# Reading a nanobody interface on the ribosomal silencing factor RsfS

The target is RsfS, the ribosomal silencing factor, from a Chloroflexota bacterium; the sequence may be one domain of it. The binder is a nanobody of 122 residues. Both chains are numbered sequentially, without antibody numbering.

Target sequence: MDSIEMAREIAEIISDKKGADIVILDTGKVSTITDYFVIATVESERQSKAVIEEIEKKLKTHRKLPMSVDGEANSGWVLLDYGDVIVHIFDPGTRDFYDLEDLWSNAPVVVRMQ

Starting nanobody, the first parent sequence: QVQLVESGGGLVQAGGSLRLSCAASGSLSSFRVVGWYRQAPGKQRELVAVILPYNLLRYADSVEGRSTISSDNAKNTVYLQLSSLKPEDTAVYYCNALDPSGPRDDGEGNYWGQGTQVTVSS

Predicted complex (target, then binder):
Amino acid sequence: MDSIEMAREIAEIISDKKGADIVILDTGKVSTITDYFVIATVESERQSKAVIEEIEKKLKTHRKLPMSVDGEANSGWVLLDYGDVIVHIFDPGTRDFYDLEDLWSNAPVVVRMQ
Amino acid sequence: QVQLVESGGGLVQAGGSLRLSCAASGSLSSFRVVGWYRQAPGKQRELVAVILPYNLLRYADSVEGRSTISSDNAKNTVYLQLSSLKPEDTAVYYCNALDPSGPRDDGEGNYWGQGTQVTVSS
């Protein structure tokens, strides 16, 4: 599973769990930190937990474990670092406050899902 | 609980420079975000400069090229160097830190200092 396949799988998992405003940024075009950001919004702790658990479960079947998971499901911002892909799961307020898409406005958008 | 204490504010003439300091009671390297915001009278609080995950730096357009954010993890201190100061830079400057678990619904995890006044005279 290469990095773009991983990013697309994660986006599909989030979409299946009714996450919103899902974006894949090609951060590798503009930075050496990682290849892709996946950014999405969840509305509740229950939804956040469901998304995080399914991402970890599905990627484990591909022998992909996160290098780190920062934040709890109720934190408003969970960060899953898979090395080549970094996943940001936000509540709406925290996403608007930090506005990572503005910081990365020079990175191509690969996927945008509502 | 984390405490943040700002210092280094004061009165400075336009064109001058200041270095603001923020001392943290915990390890700075454990925070997801550290940085500086400011609030002028009658205005909303605005970002000045922040250190984001993976040591990415974000500056407000209004201070880009005139400011440098840095940290000293040994002293648990984050610095904001301001130069070419203008009267419109007059504000209370607040230190902010977000812990690795992120903000929580009880208000824990997102910490603010009391602020330090910067006044730029013409």

Structures and binding outcomes here are all computed, not measured: plausible, but untested.

The target site combines an aromatic and greasy surface (Phe37, Trp77, Leu79, Phe97, Tyr98, Leu103, Trp104) with acidic residues (Asp70, Glu72, Asp81, Asp102). In the starting model, the binder's Arg32 in CDR1 hydrogen-bonds to the backbone of target Asp70 and Trp77. From CDR2, Tyr54 packs on Ile33, Asp81 and Ile86 and hydrogen-bonds to Asp81, Leu56 packs on Ile33 and Trp104, and Arg58 reaches Tyr98, Asp102 and Leu103. CDR3 adds Leu98, against Trp77 and Tyr98, and Ser101, near Ser75.

## p.Arg58Ala + p.Ser101Ala

Problem: Would one anticipate the p.Arg58Ala + p.Ser101Ala mutant to bind the target less well than the parent sequence?

Solution: Yes, weaker binding is predicted, and the parent sequence stays. Arg58 hydrogen-bonds to the backbone of target Tyr98, forms a salt bridge with Asp102 and packs on Leu103. Ser101 makes a backbone hydrogen bond to Ser75. The mutant's placement is uncertain, so its new contacts can't be read. Alanine's lack of charge and reach at position 58 probably contributes.

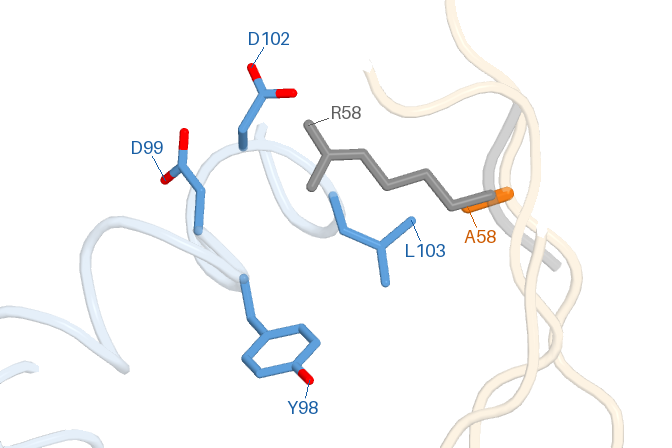
p.Arg58Ala laid onto the earlier design's pose, with the old side chain gray, the new one orange and target residues Tyr98, Asp99, Asp102 and Leu103 blue. Here and below, any dashes link polar atoms that lie close in one sampled model; the text follows the consensus of the predictions, so the two can differ.

## p.Arg32Ser + p.Tyr54His + p.Arg58Leu + p.Gly102Ser

Problem: Comment on whether p.Arg32Ser + p.Tyr54His + p.Arg58Leu + p.Gly102Ser favours or disfavours binding to the target.

Solution: It is predicted to disfavour binding, so the parent sequence is kept. Three of the four substitutions touch major contacts: Arg32 on Asp70 and Trp77, Tyr54 on Ile33, Asp81 and Ile86, and Arg58 on Tyr98, Asp102 and Leu103. Gly102 only grazes Ser75. The model gives no dependable placement for the replacements. Losing two positive charges beside an acidic site may hurt, though the four effects can't be separated.

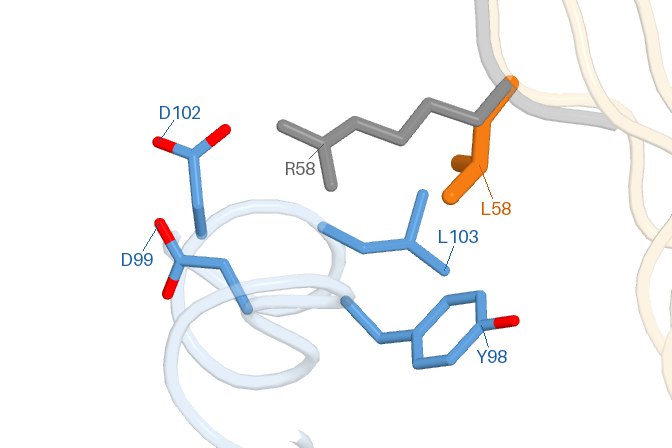
p.Arg58Leu laid onto the earlier design's pose, near target residues Tyr98, Asp99, Asp102 and Leu103.

## p.Arg32Leu + p.Leu56Arg + p.Leu57Phe + p.Ser101Ala

Problem: Quick sanity check on p.Arg32Leu + p.Leu56Arg + p.Leu57Phe + p.Ser101Ala: gain, loss, or wash?

Solution: Loss, by prediction; the parent sequence remains. Arg32 gives up its charge, while Leu56, which packs on target Ile33 and Trp104, acquires one. Leu57 has only a light touch on Leu103, and Ser101 contributes its backbone hydrogen bond to Ser75. The mutant's own contacts are unresolved. A plausible reason is that the polarity is swapped at two positions, with a charge now facing a greasy patch.

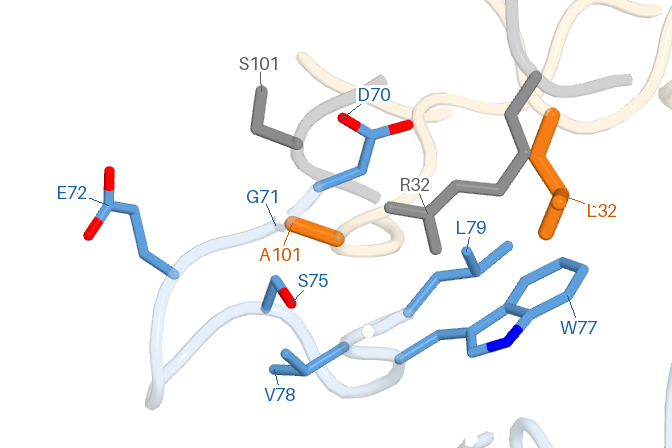
p.Arg32Leu and p.Ser101Ala laid onto the earlier design's pose, near target residues Asp70, Gly71, Glu72, Ser75, Trp77, Val78 and Leu79.

## p.Arg58Lys + p.Arg104Leu

Problem: Should I prioritize p.Arg58Lys + p.Arg104Leu when choosing which binders to make?

Solution: Yes, prioritize it; predicted binding rises, and this mutant becomes the parent sequence. Lys58 keeps the hydrogen bond to the Tyr98 backbone and packs on Tyr98 and Leu103, but loses the salt bridge with Asp102. Arg104 had grazed Asn74 and Ser75; Leu104 has no lasting contact. Elsewhere, Leu47 gains Phe97 and Leu52 gains Tyr98, while Leu56 loses Ile33 and Leu98 loses Trp77 and Tyr98. Lysine preserves the positive charge, which may help explain why this change at 58 is tolerated.

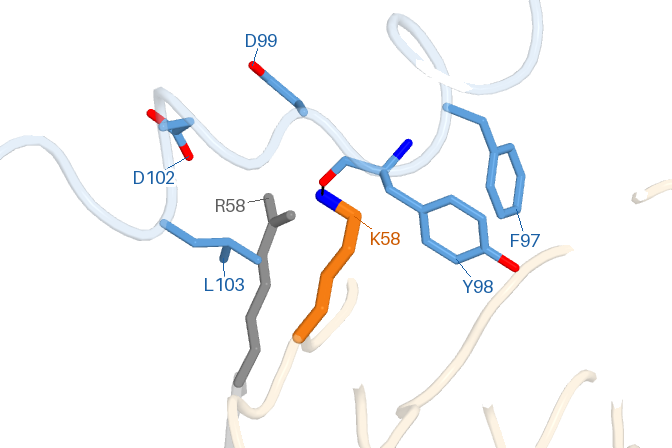
p.Arg58Lys, near target residues Phe97, Tyr98, Asp99, Asp102 and Leu103.

## p.Pro100Tyr + p.Pro103Gly

Problem: If p.Pro100Tyr + p.Pro103Gly were adopted, would it be worth keeping for binding purposes?

Solution: Yes, binding is predicted to improve by a large margin, and the pair joins the parent sequence. The direct contacts hardly change: residue 100 packs on target Asp70 before and after, and residue 103 still brushes Ser75. Nearby, Leu104 now packs on Thr94, while Arg32 loses its hydrogen bond to the Asp70 backbone. Replacing two rigid prolines may let CDR3 settle differently, but the contacts alone don't account for so large a gain.

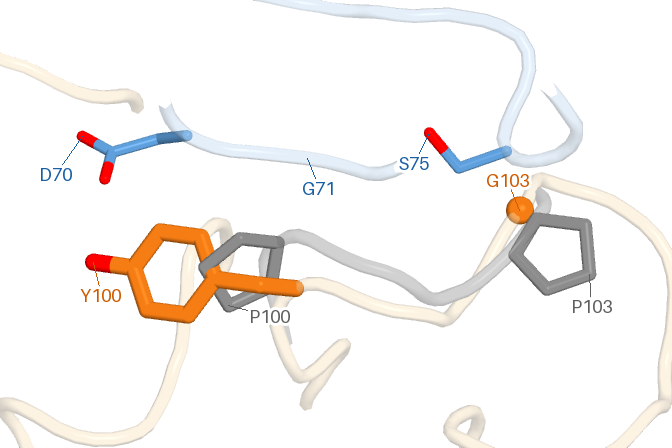
p.Pro100Tyr and p.Pro103Gly, near target residues Asp70, Gly71 and Ser75.

## p.Leu56Tyr + p.Leu104Gly

Problem: I'd be much obliged if you could tell me whether p.Leu56Tyr + p.Leu104Gly improves the affinity of this binder for the target.

Solution: No, predicted affinity drops sharply, and the parent sequence stands. Leu56 packs on target Phe37 and Trp104; Tyr56 keeps Trp104 but exchanges Phe37 for Ile33. Leu104 packs on Thr94, Phe97 and Tyr98, and Gly104 keeps none of that. Val33 gains Trp77. Glycine has no side chain to cover the greasy surface, a likely part of the loss.

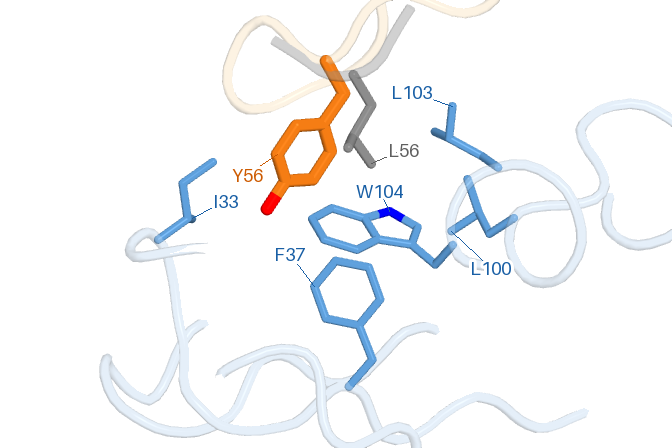
p.Leu56Tyr, near target residues Ile33, Phe37, Leu100, Leu103 and Trp104.

## p.Pro53Asn + p.Tyr54Asn + p.Gly103Asp + p.Leu104Phe

Problem: Would one anticipate the p.Pro53Asn + p.Tyr54Asn + p.Gly103Asp + p.Leu104Phe mutant to bind the target less well than the parent sequence?

Solution: Yes, much weaker binding is predicted; the parent sequence is unchanged. Asn53 keeps Leu79 but loses Trp77. Asn54 abandons Ile33, Leu79, Asp81 and Ile86, including the hydrogen bond to Asp81. Asp103 has no steady contact, and Phe104 trades Thr94, Phe97 and Tyr98 for a graze of Asp91. The whole binder also shifts. Asparagine is smaller than tyrosine and not aromatic, so it probably can't replace Tyr54's broad packing.

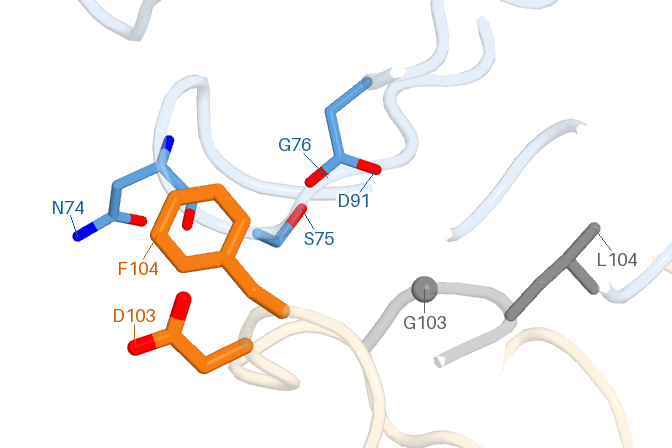
p.Leu104Phe and p.Gly103Asp, with the old binder laid onto the new pose, near target residues Asn74, Ser75, Gly76 and Asp91.

## p.Leu57Phe + p.Tyr100Met + p.Ser101Pro + p.Leu104Val

Problem: Comment on whether p.Leu57Phe + p.Tyr100Met + p.Ser101Pro + p.Leu104Val favours or disfavours binding to the target.

Solution: It is predicted to disfavour binding, and the parent sequence carries on. Phe57 touches Leu103 as lightly as Leu57 did. Met100 moves from Asp70 to Ser75, Pro101 keeps only a faint touch on Ser75, and Val104 loses Thr94, Phe97 and Tyr98. Arg32 gains a salt bridge with Asp70, but Lys58 loses its hydrogen bond to the Tyr98 backbone. Valine is shorter than leucine, which may be why position 104 lets go.

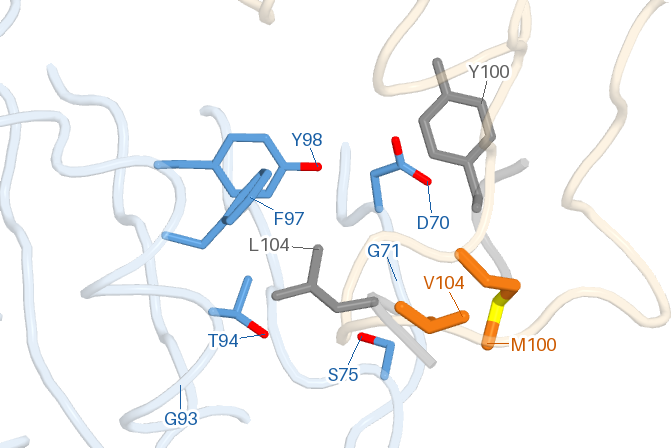
p.Tyr100Met and p.Leu104Val, near target residues Asp70, Gly71, Ser75, Gly93, Thr94, Phe97 and Tyr98.

## p.Tyr100Trp + p.Ser101Pro

Problem: Quick sanity check on p.Tyr100Trp + p.Ser101Pro: gain, loss, or wash?

Solution: Loss, according to the model, so the parent sequence is retained. Trp100 actually adds contacts, packing on target Gly71 and Leu79 as well as Asp70. Ser101 lightly touches Glu72 and Ser75; Pro101 touches only Ser75. The listed contacts don't explain the decline, a reminder that a larger side chain with more neighbours isn't automatically better.

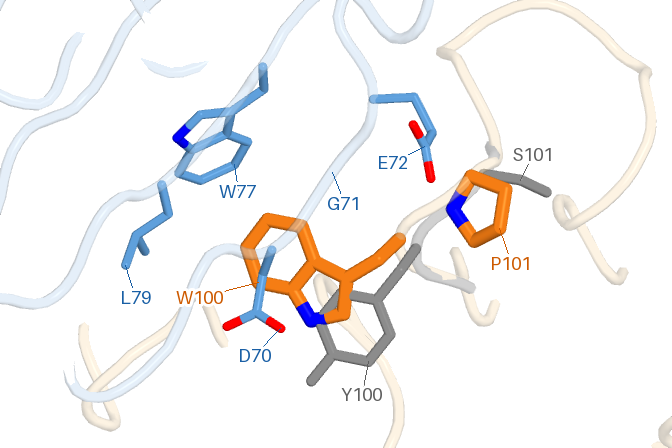
p.Tyr100Trp and p.Ser101Pro, near target residues Asp70, Gly71, Glu72, Trp77 and Leu79.

## p.Arg32Lys + p.Val33Ala + p.Leu57Phe + p.Ser101Arg

Problem: Should I prioritize p.Arg32Lys + p.Val33Ala + p.Leu57Phe + p.Ser101Arg when choosing which binders to make?

Solution: Yes, prioritize it; binding is predicted to rise, and all four substitutions enter the parent sequence. Lys32 keeps its hydrogen bonds to Ser75 and the Trp77 backbone, and packs on Asp70 and Leu79 as well as Trp77. Ala33 retains only light contact with Trp77 and Tyr98, and Phe57 still just touches Leu103. Arg101 now packs on Glu72, where opposite charges plausibly help. Lys58 loses its hydrogen bond to the Tyr98 backbone. No single substitution can claim the gain.

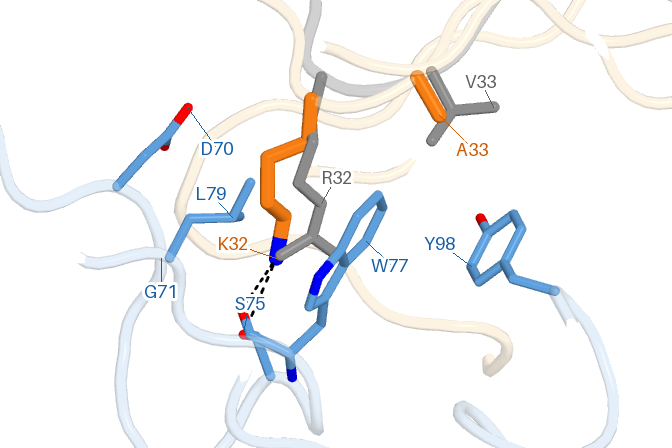
p.Arg32Lys and p.Val33Ala, near target residues Asp70, Gly71, Ser75, Trp77, Leu79 and Tyr98.

## p.Lys58Arg + p.Arg101Tyr

Problem: If p.Lys58Arg + p.Arg101Tyr were adopted, would it be worth keeping for binding purposes?

Solution: No, binding is predicted to decline severely with it; the parent sequence stays. Arg58 keeps Leu103 but loses Tyr98, and doesn't recover the salt bridge with Asp102 seen at the start. Tyr101 still packs on Glu72, though without a positive charge to offer it, a possible weakness. Lys32 loses Asp70 and Leu79, and Leu47 loses Phe97. Tyr100 gains Asp70 and a backbone hydrogen bond to Ser75, evidently too little to compensate.

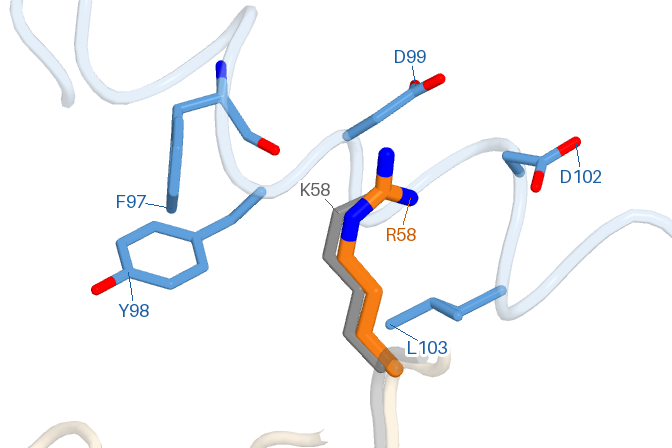
p.Lys58Arg, near target residues Phe97, Tyr98, Asp99, Asp102 and Leu103.

## p.Asn55Tyr + p.Leu56Val + p.Gly102Asn + p.Leu104Phe

Problem: I'd be much obliged if you could tell me whether p.Asn55Tyr + p.Leu56Val + p.Gly102Asn + p.Leu104Phe improves the affinity of this binder for the target.

Solution: No, predicted affinity falls steeply, and the parent sequence holds. Tyr55 loses Ile33. Val56 keeps Trp104 but trades Phe37 and Leu103 for Ile33. Asn102 gains hydrogen bonds to Ser75, Gly76 and Thr94, yet the binder shifts, and Phe104 leaves Thr94, Phe97 and Tyr98 for a different surface that includes Val42, Glu45 and Asp91. Phenylalanine's extra bulk may not suit Leu104's place.

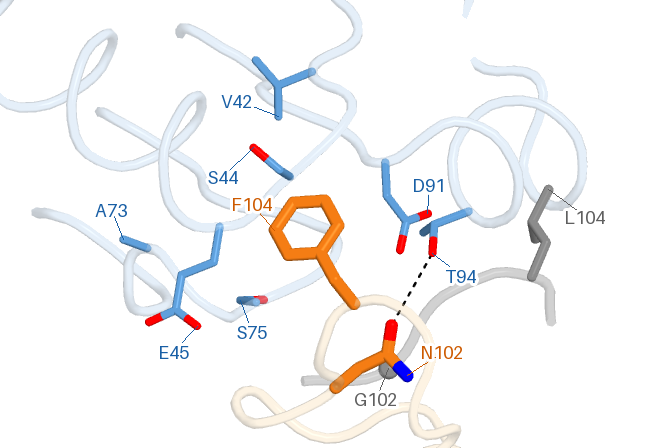
p.Leu104Phe and p.Gly102Asn, with the old binder laid onto the new pose, near target residues Val42, Ser44, Glu45, Ala73, Ser75, Asp91 and Thr94.

## p.Leu56Phe + p.Arg101Lys

Problem: Would one anticipate the p.Leu56Phe + p.Arg101Lys mutant to bind the target less well than the parent sequence?

Solution: Yes, far weaker binding is predicted, and the parent sequence is kept. Phe56 still packs on Leu103 and Trp104 but loses Phe37. Lys101 still packs on Glu72. Farther away, Lys32 loses Asp70 and Asn55 loses Ile33. Phenylalanine's different size and shape may disturb the fit at 56, but these modest contact changes don't fully explain so large a drop.

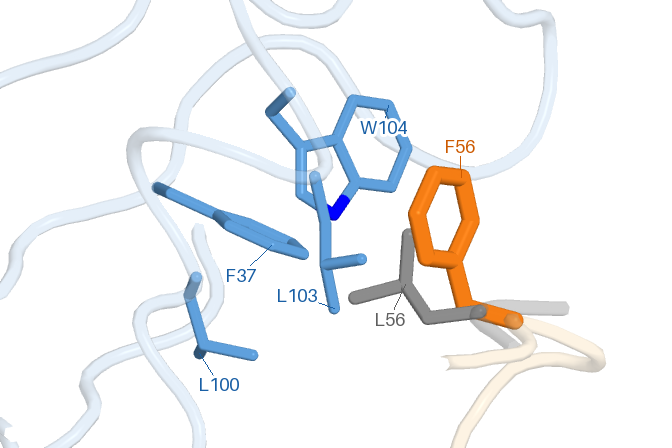
p.Leu56Phe, near target residues Phe37, Leu100, Leu103 and Trp104.

## p.Lys32Tyr + p.Arg101Lys

Problem: Comment on whether p.Lys32Tyr + p.Arg101Lys favours or disfavours binding to the target.

Solution: It is predicted to disfavour binding strongly; the parent sequence doesn't change. Tyr32 hydrogen-bonds to the backbone of Asp70, Gly71 and Trp77, but gives up the hydrogen bond to Ser75 and the packing on Leu79. Lys101 slips from Glu72 to a light touch on Ser75. Leu47, Asn55 and Leu56 also lose contacts. Tyrosine brings no positive charge to Asp70, one likely cost.

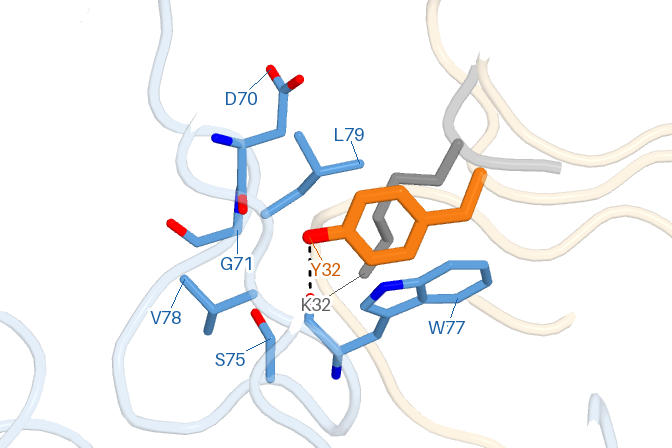
p.Lys32Tyr, near target residues Asp70, Gly71, Ser75, Trp77, Val78 and Leu79.

## p.Leu52Val + p.Asn55Leu + p.Lys58Pro + p.Leu98Phe

Problem: Quick sanity check on p.Leu52Val + p.Asn55Leu + p.Lys58Pro + p.Leu98Phe: gain, loss, or wash?

Solution: Loss, and a large one by prediction, leaving the parent sequence in place. At stake are Leu52 on Trp77 and Tyr98, Asn55 on Ile33, Lys58 on Tyr98 and Leu103, and Leu98's light touch on Tyr98. The mutant can't be placed reliably, so what replaces them is unknown. Proline lacks lysine's long, charged side chain, which probably matters at 58.

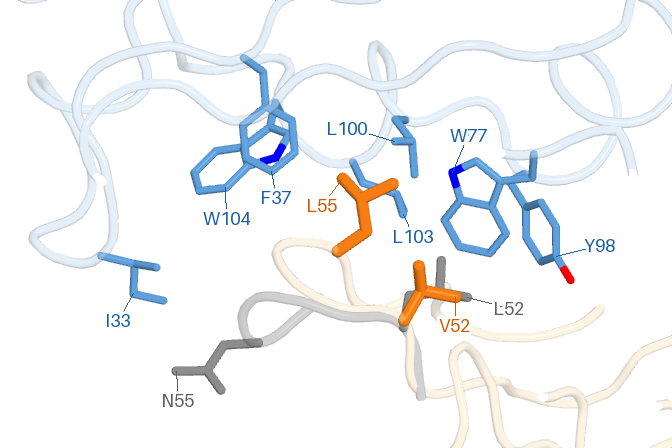
p.Asn55Leu and p.Leu52Val laid onto the earlier design's pose, near target residues Ile33, Phe37, Trp77, Tyr98, Leu100, Leu103 and Trp104.

## p.Leu98Phe + p.Leu104Ser

Problem: Should I prioritize p.Leu98Phe + p.Leu104Ser when choosing which binders to make?

Solution: No, deprioritize it; predicted binding falls a long way, and the parent sequence remains. Phe98 gains packing on Trp77, Thr94 and Tyr98, and Lys58 gains a salt bridge with Asp102. Against that, Ser104 loses Thr94, Phe97 and Tyr98, Leu47 loses Phe97, and Lys32 loses Ser75 and Leu79. Serine is small and polar, so it is probably a poor stand-in for leucine on this greasy surface.

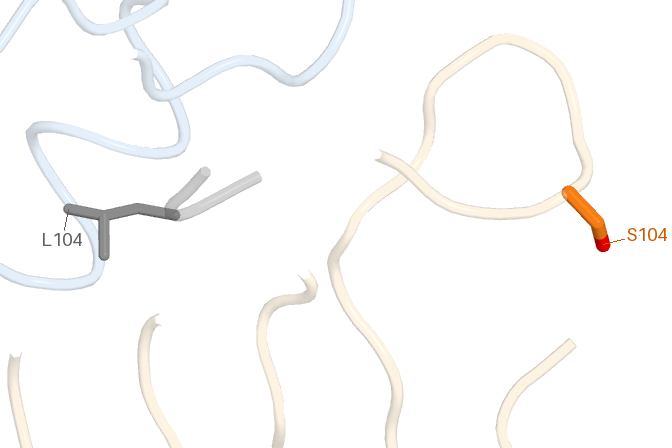
p.Leu104Ser, with the old binder laid onto the new pose and no target residue close enough to be drawn.

## p.Leu56Ile + p.Leu104Arg

Problem: If p.Leu56Ile + p.Leu104Arg were adopted, would it be worth keeping for binding purposes?

Solution: No, binding is predicted to decline with it, and the parent sequence is retained. Ile56 keeps Leu103 and Trp104 but loses Phe37. Arg104 still packs on Thr94 and Phe97, adding Gly93 and losing Tyr98. Much of the contact survives, so the likelier cost is placing a charge where a greasy side chain had been.

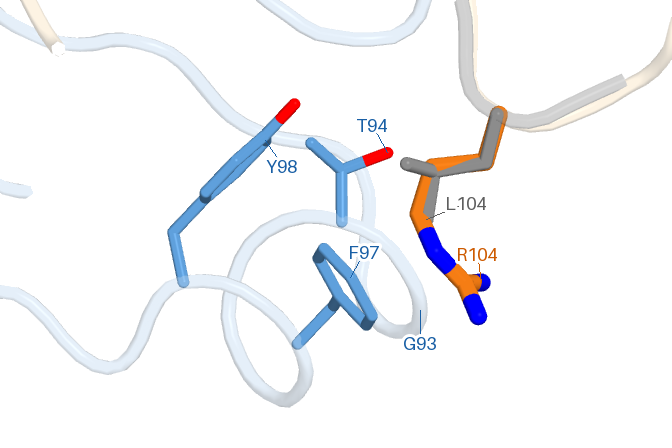
p.Leu104Arg, near target residues Gly93, Thr94, Phe97 and Tyr98.

## The final design

The best design overall is the parent sequence left by p.Arg32Lys + p.Val33Ala + p.Leu57Phe + p.Ser101Arg, which also carries p.Arg58Lys + p.Arg104Leu and p.Pro100Tyr + p.Pro103Gly. Its predicted binding is far better than the starting nanobody's, and the model is confident of its interface.

Final sequence: QVQLVESGGGLVQAGGSLRLSCAASGSLSSFKAVGWYRQAPGKQRELVAVILPYNLFKYADSVEGRSTISSDNAKNTVYLQLSSLKPEDTAVYYCNALDYRGGLDDGEGNYWGQGTQVTVSS

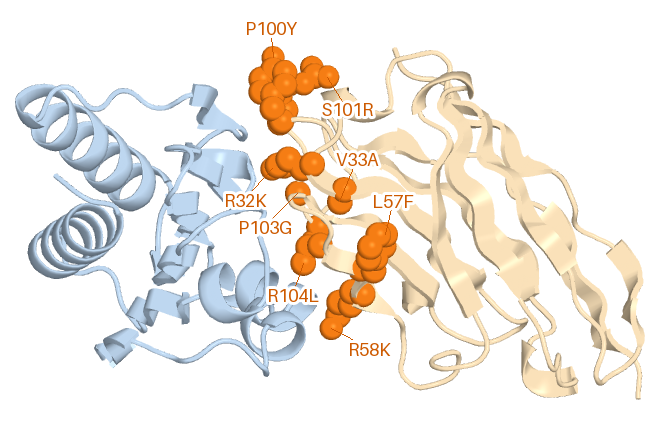
The whole final complex, with the target pale blue, the binder pale orange and the side chains that differ from the start shown as orange spheres.

## What this target wants from a binder

Every mutant combines substitutions, so these lessons are what the predictions favor, not isolated effects.

The target's greasy surface favors leucine at binder positions 56 and 104. Leu56 covers Phe37, Leu103 and Trp104; Arg, Tyr, Val, Phe and Ile all appear there only in losing mutants. Leu104 covers Thr94, Phe97 and Tyr98. Once it is in place, Gly, Phe, Val, Ser and Arg all accompany losses, so avoid shrinking it, enlarging it or charging it. Leu52, Pro53 and framework residues Tyr37 and Leu47 add further packing.

The acidic side favors positive charge. Position 32 works as Arg and then Lys, near Asp70, Ser75 and Trp77, while Ser, Leu and Tyr fare worse. Position 58 suits Lys; Ala, Leu and Pro accompany losses, and so does a return to Arg, so charge alone isn't enough. Arg101 sits against Glu72, and neither Tyr nor Lys is predicted to replace it well, though each was tried alongside another substitution.

Keep Tyr54, which combines packing on Ile33, Phe37 and Ile86 with a hydrogen bond to Asp81; His and Asn appear only in losing mutants. In CDR3, Tyr100 with Gly103 is favored over the original prolines, for reasons the contacts leave open. Finally, be wary of counting new contacts as progress: several mutants gain them and are still predicted to bind worse.